The starting design is a 64-residue helical minibinder, and its target is an Fe-S metabolism associated domain-containing protein from Pseudomonadota.

Target sequence: METFSIDYPRVVETFEFLQDWDARYHFITELGEKLENYPDEERIDLYLVPECMSTVYIRAIRGSGGFFTFRGDCDTSTVKGVVAILLAMFNGKTAQEIEEFDADAEFEKLGLFEHLSPSRHVGVYAMVQRVKRQVSAIELTQD

Starting binder: SKEEFLRRFLEQLAEEVKDPEFRRRNKKIYEEQFKNFAKRFRRKGFSEEEIKAFREYLDYLFNQ

Backbone model:
Amino acid sequence: METFSIDYPRVVETFEFLQDWDARYHFITELGEKLENYPDEERIDLYLVPECMSTVYIRAIRGSGGFFTFRGDCDTSTVKGVVAILLAMFNGKTAQEIEEFDADAEFEKLGLFEHLSPSRHVGVYAMVQRVKRQVSAIELTQD
Amino acid sequence: SKEEFLRRFLEQLAEEVKDPEFRRRNKKIYEEQFKNFAKRFRRKGFSEEEIKAFREYLDYLFNQ
Repeated sequence: METFSIDYPRVVETFEFLQDWDARYHFITELGEKLENYPDEERIDLYLVPECMSTVYIRAIRGSGGFFTFRGDCDTSTVKGVVAILLAMFNGKTAQEIEEFDADAEFEKLGLFEHLSPSRHVGVYAMVQRVKRQVSAIELTQD
Repeated sequence: SKEEFLRRFLEQLAEEVKDPEFRRRNKKIYEEQFKNFAKRFRRKGFSEEEIKAFREYLDYLFNQ
């Protein structure tokens, strides 16, 4: 059983502590480095987020009790860090909690959208939608 | 500030859209995702008239 090591409340606390955006960018990159190696056999269109200019994969995994965990990868270090933050937001939630979760509000709270290009805004929205769609599809196949 | 956010956002958008490959790949994506941009702009305090102007500017940029 894989343990997701990035704690979203800790990410928020760290952002509040680091007021300098150069320091925040470095921290974001470090978060991306903490993502587990993404399996090569899961680098397929099913998990691809095609709206992202970088190559991004996200896979939702339903654990026992109906709590979800995630794998994610990206070929660009800063975007990989954004993937890591996004996955940390959703980690350990039920399908209903994920459906109701306002990731856009959380990125706004972090001030991250103010420092991402328009194409990165599109990518973030697509990643959130992809997470929610995957979770919904998996939940529909449960008895 | 809201004004500084808009200035940087529009500058970056105009730069990205200069590439014909970017325009071809992203025109439909941006059209489908406009509601997300509008939601963000409302949270930043932009008026519906400002959001409409932004939509018209997007259309201009992607159709040049």

The binder's first two helices lie across a mostly helical surface. From helix 1, F5, F9, Q12 and L13 cover the target around E114, P118 and H121, while E16 hydrogen-bonds to target S117 and S119. Helix 2 runs from F22 and R25, at the target's loop around M53, through Y30, Q33 and F37 on target V122, to R40, R43 and K44, which form salt bridges with an acidic patch (target D102, D104, E108 and E114).

All structures and outcomes here are computed predictions, not laboratory measurements.

## Mutant 1: F5Y

Does F5Y leave the binder better or worse at binding than the starting design?

Prediction: Worse. Binder F5 rests against target E114 and H121. Tyrosine adds only a hydroxyl, yet the mutant has no reliable placement on the target, so contacts cannot explain the loss.

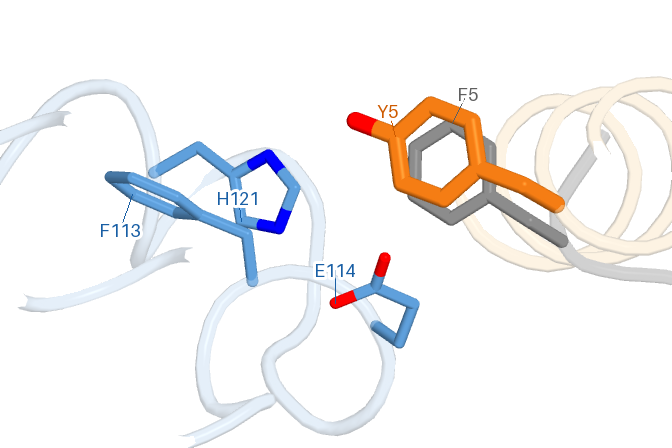
F5Y near target E114 and H121, with the old side chain gray, the new one orange and target residues blue. Each close-up shows one of several predicted models, with close polar atoms joined by dashes; the description keeps to bonds found in a majority of the models.

## Mutant 2: F22L

Should we expect F22L to leave binding intact, or change it?

Prediction: Change it, for the worse. Binder F22, in helix 2, lies against target M53 and S119. With leucine, no dependable complex emerges. Aromatic rings pair well with methionine, and the smaller side chain may cover it less fully.

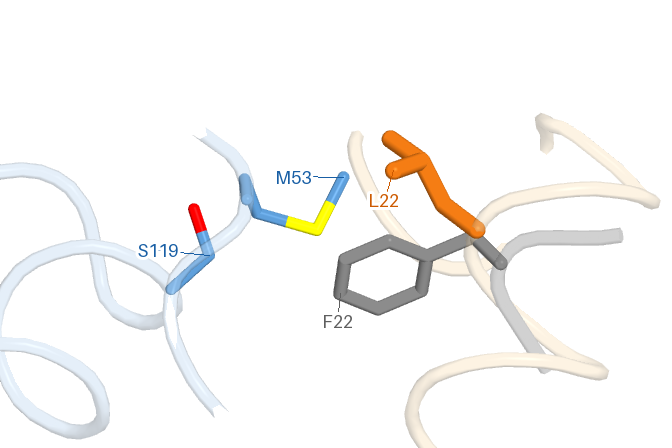
F22L beside target M53 and S119.

## Mutant 3: R43H

True or false: R43H would outperform the starting design.

Prediction: False, the two would roughly tie. Binder R43, late in helix 2, forms salt bridges with target D102 and D104 and touches A105. Histidine instead hydrogen-bonds to and rests on target E108, and binder R40 loses its bridge to D104. These bridges seem replaceable, and R43 stays.

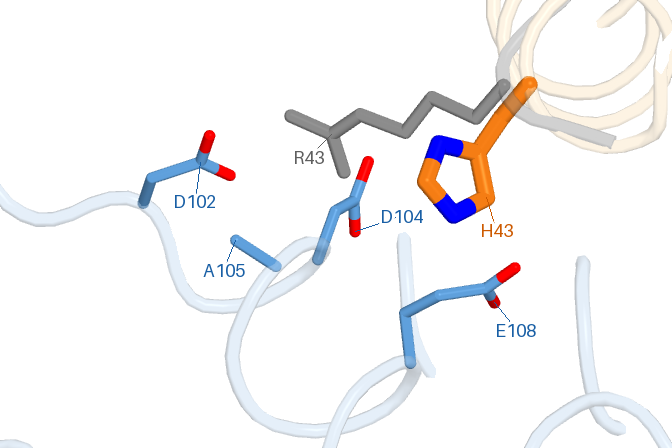
R43H with target D102, D104, A105 and E108.

## Mutant 4: F9I/K44I

A quick check on F9I/K44I: gain, loss, or wash?

Prediction: A large loss. Binder F9 sits on target P118 and H121, and binder K44 pairs with target E108 and E114. The mutant, whose position on the target is uncertain, gives up both a ring and a charge. Either could be responsible.

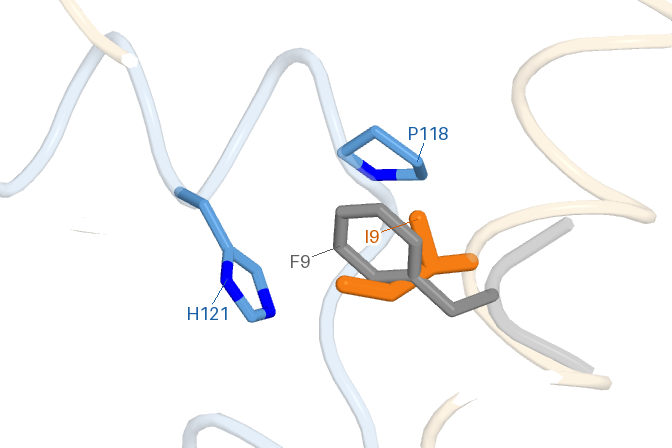
F9I near target P118 and H121, with the mutant laid onto the earlier design's pose.

## Mutant 5: F9I

What is the expected outcome of F9I alone?

Prediction: Probably much weaker binding. Again there is no trustworthy pose. F9I is enough for a large loss, which leaves the effect of K44I unknown. Branched isoleucine presumably cannot match a flat ring against target P118 and H121.

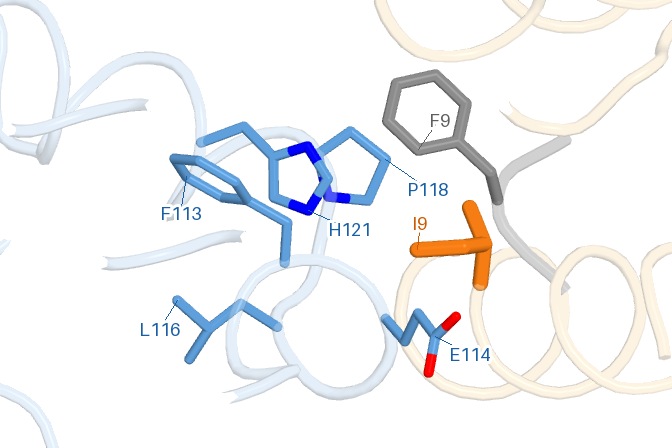
F9I among target F113, E114, P118 and H121.

## Mutant 6: R40H

Does R40H bring stronger binding than the starting design?

Prediction: Yes, stronger binding. Binder R40, in helix 2, bridges to target D104 and leans on F113 and H121. Histidine keeps both packing partners and trades the bridge for a hydrogen bond to target E108. A compact polar ring may fit this partly aromatic site better.

Elsewhere, binder Q33 gains a hydrogen bond to target Q129, F37 reaches target Y125, and K39 pairs with target D102, while binder Y30 lifts off P118 and R43 lets go of D104. R40H becomes the best design so far.

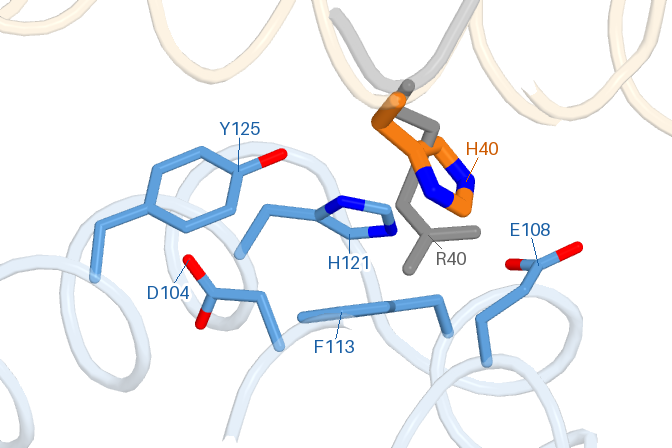
R40H with target D104, E108, F113 and H121.

## Mutant 7: F5Y with H40

With R40H in place, does F5Y leave the binder holding the target more or less tightly than the best design so far?

Prediction: More tightly. Binder Y5 keeps the contact with target E114 but leaves H121. Binder Y30 gains a hydrogen bond to the target's P118 backbone, and H40 and R43 settle against target E108, though helix 1 sheds a few contacts.

The same substitution hurts the starting design, so its effect apparently depends on position 40, for reasons the contacts leave unclear. F5Y is carried forward.

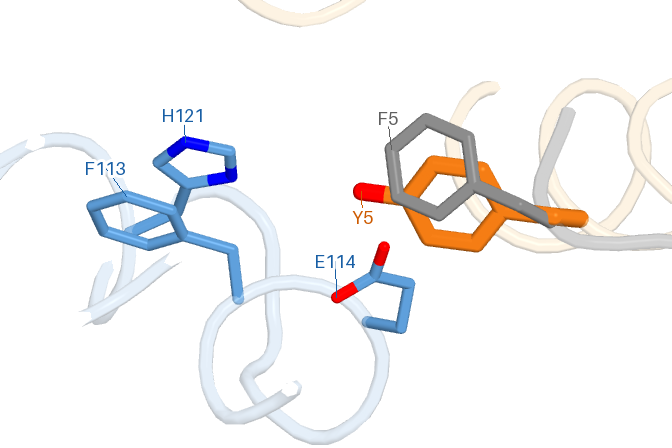
F5Y beside target F113, E114 and H121.

## Mutant 8: F9W/F37L

Should we expect F9W/F37L to preserve binding, or change it?

Prediction: Change it, greatly for the better. Binder W9 stays on target P118 and adds a hydrogen bond to H121, which phenylalanine's ring cannot make. In helix 2, L37 touches the same target residues as F37: H121, V122 and Y125. Binder E32 also ends up near the like-charged target E51.

The new bond is a plausible contributor, but neither substitution is tested alone. Both are kept, making F5Y/F9W/F37L/R40H the best design so far.

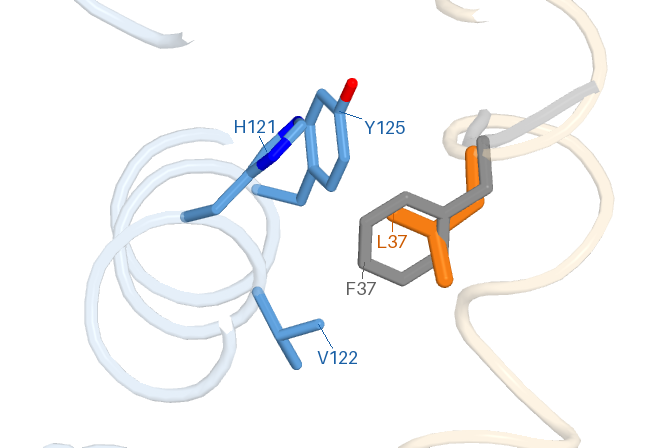
F37L against target H121, V122 and Y125.

## Mutant 9: S1N/Q33F

True or false: S1N/Q33F would outperform the best design so far.

Prediction: False, it would fall far short, and its placement is uncertain. Binder S1, at the chain's tip, makes no lasting target contact. Binder Q33 lies on target V122 and Y125 and hydrogen-bonds to Q129. Phenylalanine cannot make that bond, so Q33F is the likelier cause.

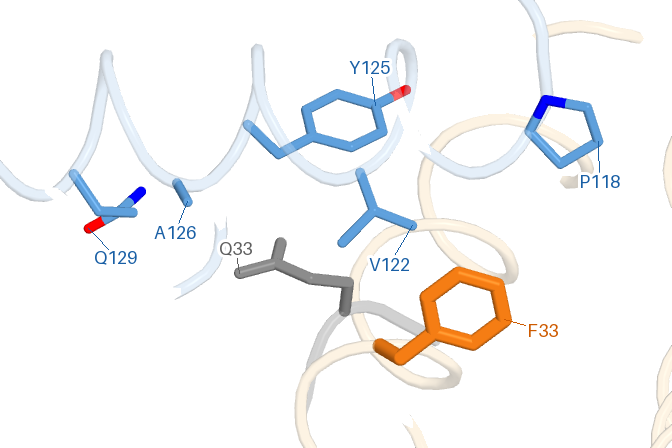
Q33F near target V122, Y125 and Q129.

## Mutant 10: H40R

Is H40R a gain, a loss, or a wash?

Prediction: A large loss. Binder H40 nestles against target E108, F113 and H121, hydrogen-bonding to E108. Restoring arginine leaves no convincing pose. As in mutant 6, fit seems to matter more here than positive charge.

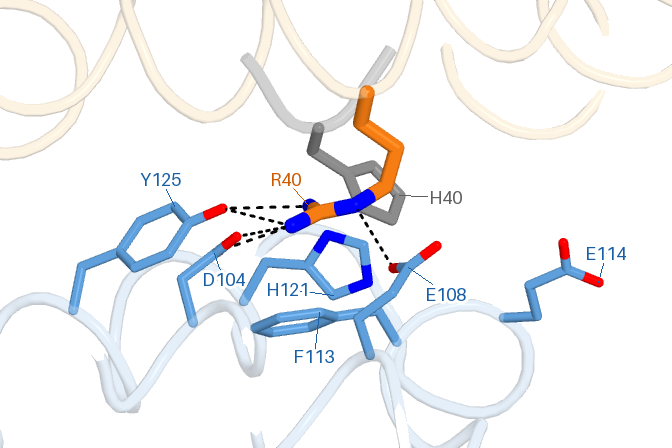
H40R among target D104, E108, F113 and H121.

## Mutant 11: Y30F/Q33F

What should we expect from Y30F/Q33F?

Prediction: Probably far weaker binding. Binder Y30 hydrogen-bonds to the target backbone at P118 and S119 and rests on P118 and V122. Lacking the hydroxyl, F30 holds no steady contact. Binder F33 adds packing on target H121 but loses the Q129 bond. Both substitutions remove polar anchors, and their effects cannot be separated.

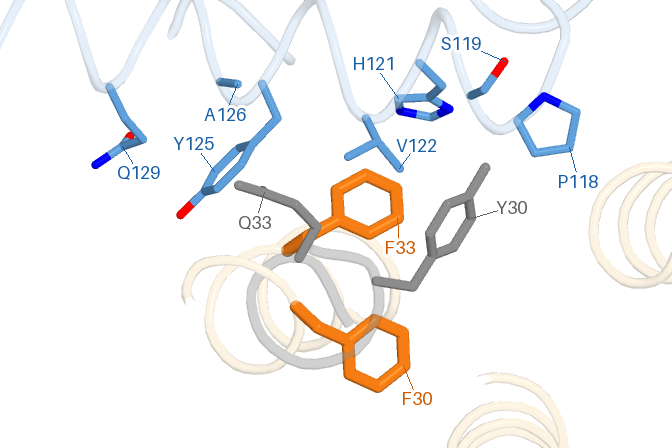
Y30F/Q33F with target P118, S119, V122, Y125 and Q129.

## Mutant 12: E32R

Does E32R strengthen binding over the best design so far?

Prediction: No, binding is about the same. Binder E32, in helix 2, sits near the negative target E51. Arginine removes the like-charge pairing but only grazes E51, forming no salt bridge. Any repulsion is probably mild, and E32 stays.

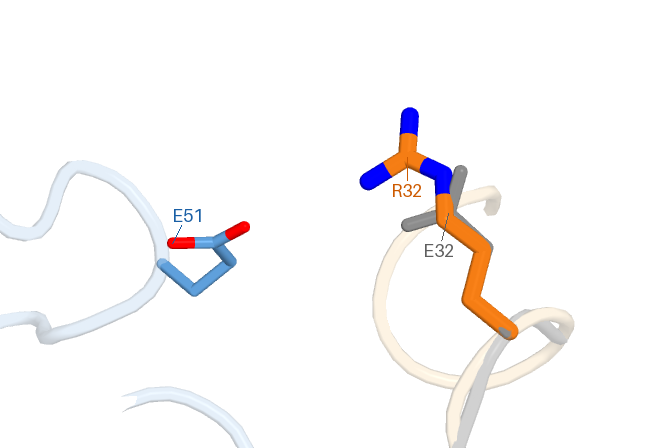
E32R next to target E51.

## Mutant 13: R25K/Q33F

Does R25K/Q33F bind better or worse than the best design so far?

Prediction: Far worse. Binder R25 hydrogen-bonds to the target backbone at P50 and C52 and lies against M53, whereas K25 merely brushes that loop. Binder F33 again trades the Q129 bond for contact with target H121, and Y30 loses its bond to target S119. This pair alone cannot assign the blame.

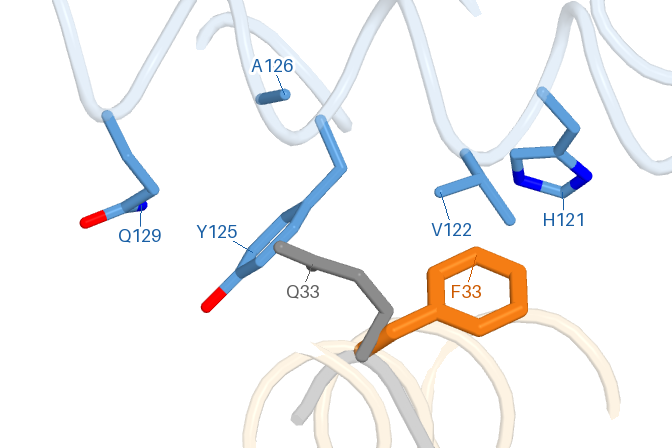
Q33F with target H121, V122, Y125 and Q129.

## Mutant 14: E16Y

Should we expect E16Y to leave binding as it is, or change it?

Prediction: Change it, much for the worse. Binder E16, in helix 1, hydrogen-bonds to target S119. Tyrosine hardly reaches that serine, and binder Q33 slips off target V122 as I29 moves onto it. A carboxylate is a good acceptor for serine, and the bulky ring seems a poor substitute.

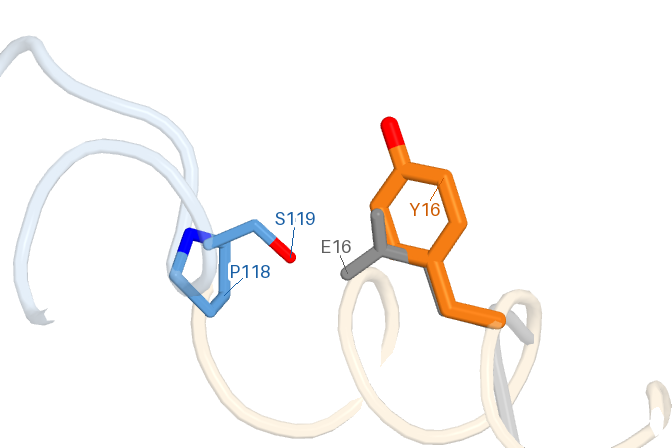
E16Y near target P118 and S119.

## Mutant 15: R25K

True or false: R25K alone would beat the best design so far.

Prediction: False, they would be about level. Binder K25 keeps the hydrogen bond to the target's P50 backbone while giving up C52 and M53. That tolerance points toward Q33F as the main problem in mutant 13. R25 is retained.

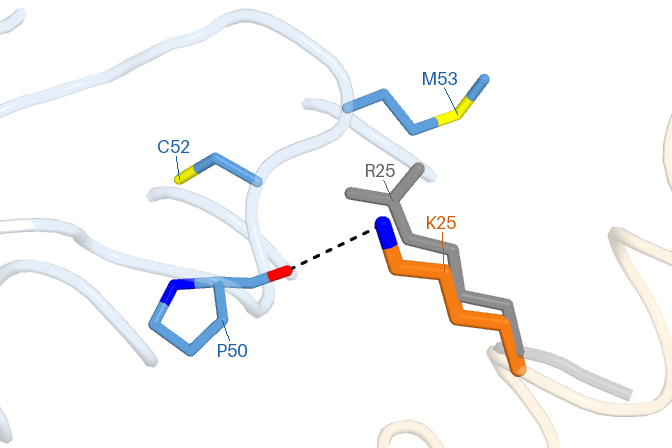
R25K with target P50, C52 and M53.

## Mutant 16: Q33F/R55K

Gain, loss, or wash for Q33F/R55K?

Prediction: A large loss. Binder position 55, in helix 3, has no steady target contact with either side chain. F33 packs on target H121, V122 and Y125 without the Q129 bond, and the binder shifts. Its W9, R25 and Y30 lose hydrogen bonds to target H121, P50 and P118, respectively, despite new contacts from binder E16 and E21. Q33F is never tested alone, but it is the common factor in these losses.

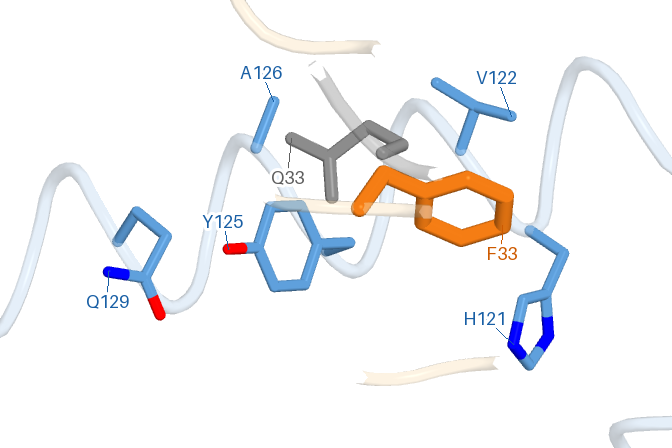
Q33F against target H121, V122, Y125 and Q129.

## Mutant 17: Y5K/F22L

What is the likely outcome of Y5K/F22L?

Prediction: Probably much weaker binding. Binder Y5 rests on target E114, and F22 on target M53. Lysine might seem a natural partner for E114, but with both rings gone no reliable pose is found. F22L also hurts the starting design, so the share due to Y5K is unknown.

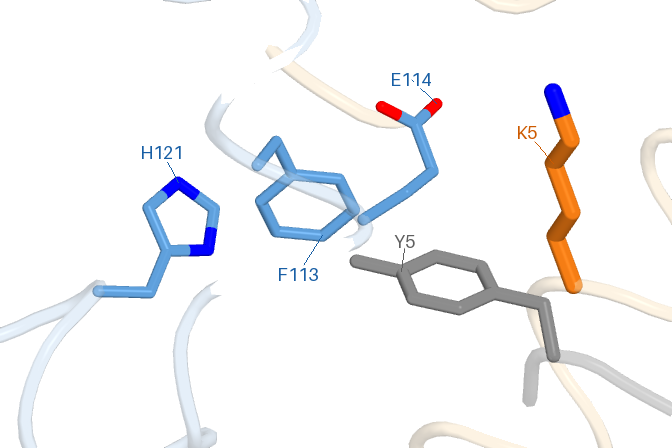
Y5K near target F113, E114 and H121.

## The resulting design

The best design overall is F5Y/F9W/F37L/R40H, predicted to bind far better than the start, with a confidently modelled interface.

Final binder: SKEEYLRRWLEQLAEEVKDPEFRRRNKKIYEEQFKNLAKHFRRKGFSEEEIKAFREYLDYLFNQ

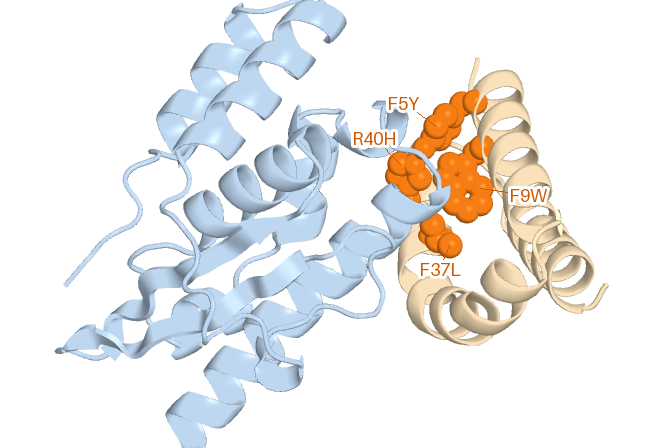
The final complex, with the target pale blue, the binder pale orange and the changed side chains as orange spheres.

## What this target wants

The predictions favor a binder that covers target P118, H121, V122 and Y125 and secures that packing with hydrogen bonds. Binder position 9 wants an aromatic ring, with tryptophan doing well alongside the hydrophobic L37. Position 40 favors histidine against target E108, F113 and H121, and with it in place, position 5 favors tyrosine on target E114.

The predictions also favor keeping binder F22 on target M53 and E16 bonded to target S119. Binder Y30, bonded to the target backbone, and Q33, bonded to target Q129, look worth keeping too, though that evidence comes from paired substitutions.

Binder R25K, E32R and R43H each make little predicted difference, so improving charge pairing alone is no assurance of a gain. The changes to avoid are isoleucine at 9, leucine at 22, tyrosine at 16, a return to arginine at 40 and, most likely, phenylalanine at 33.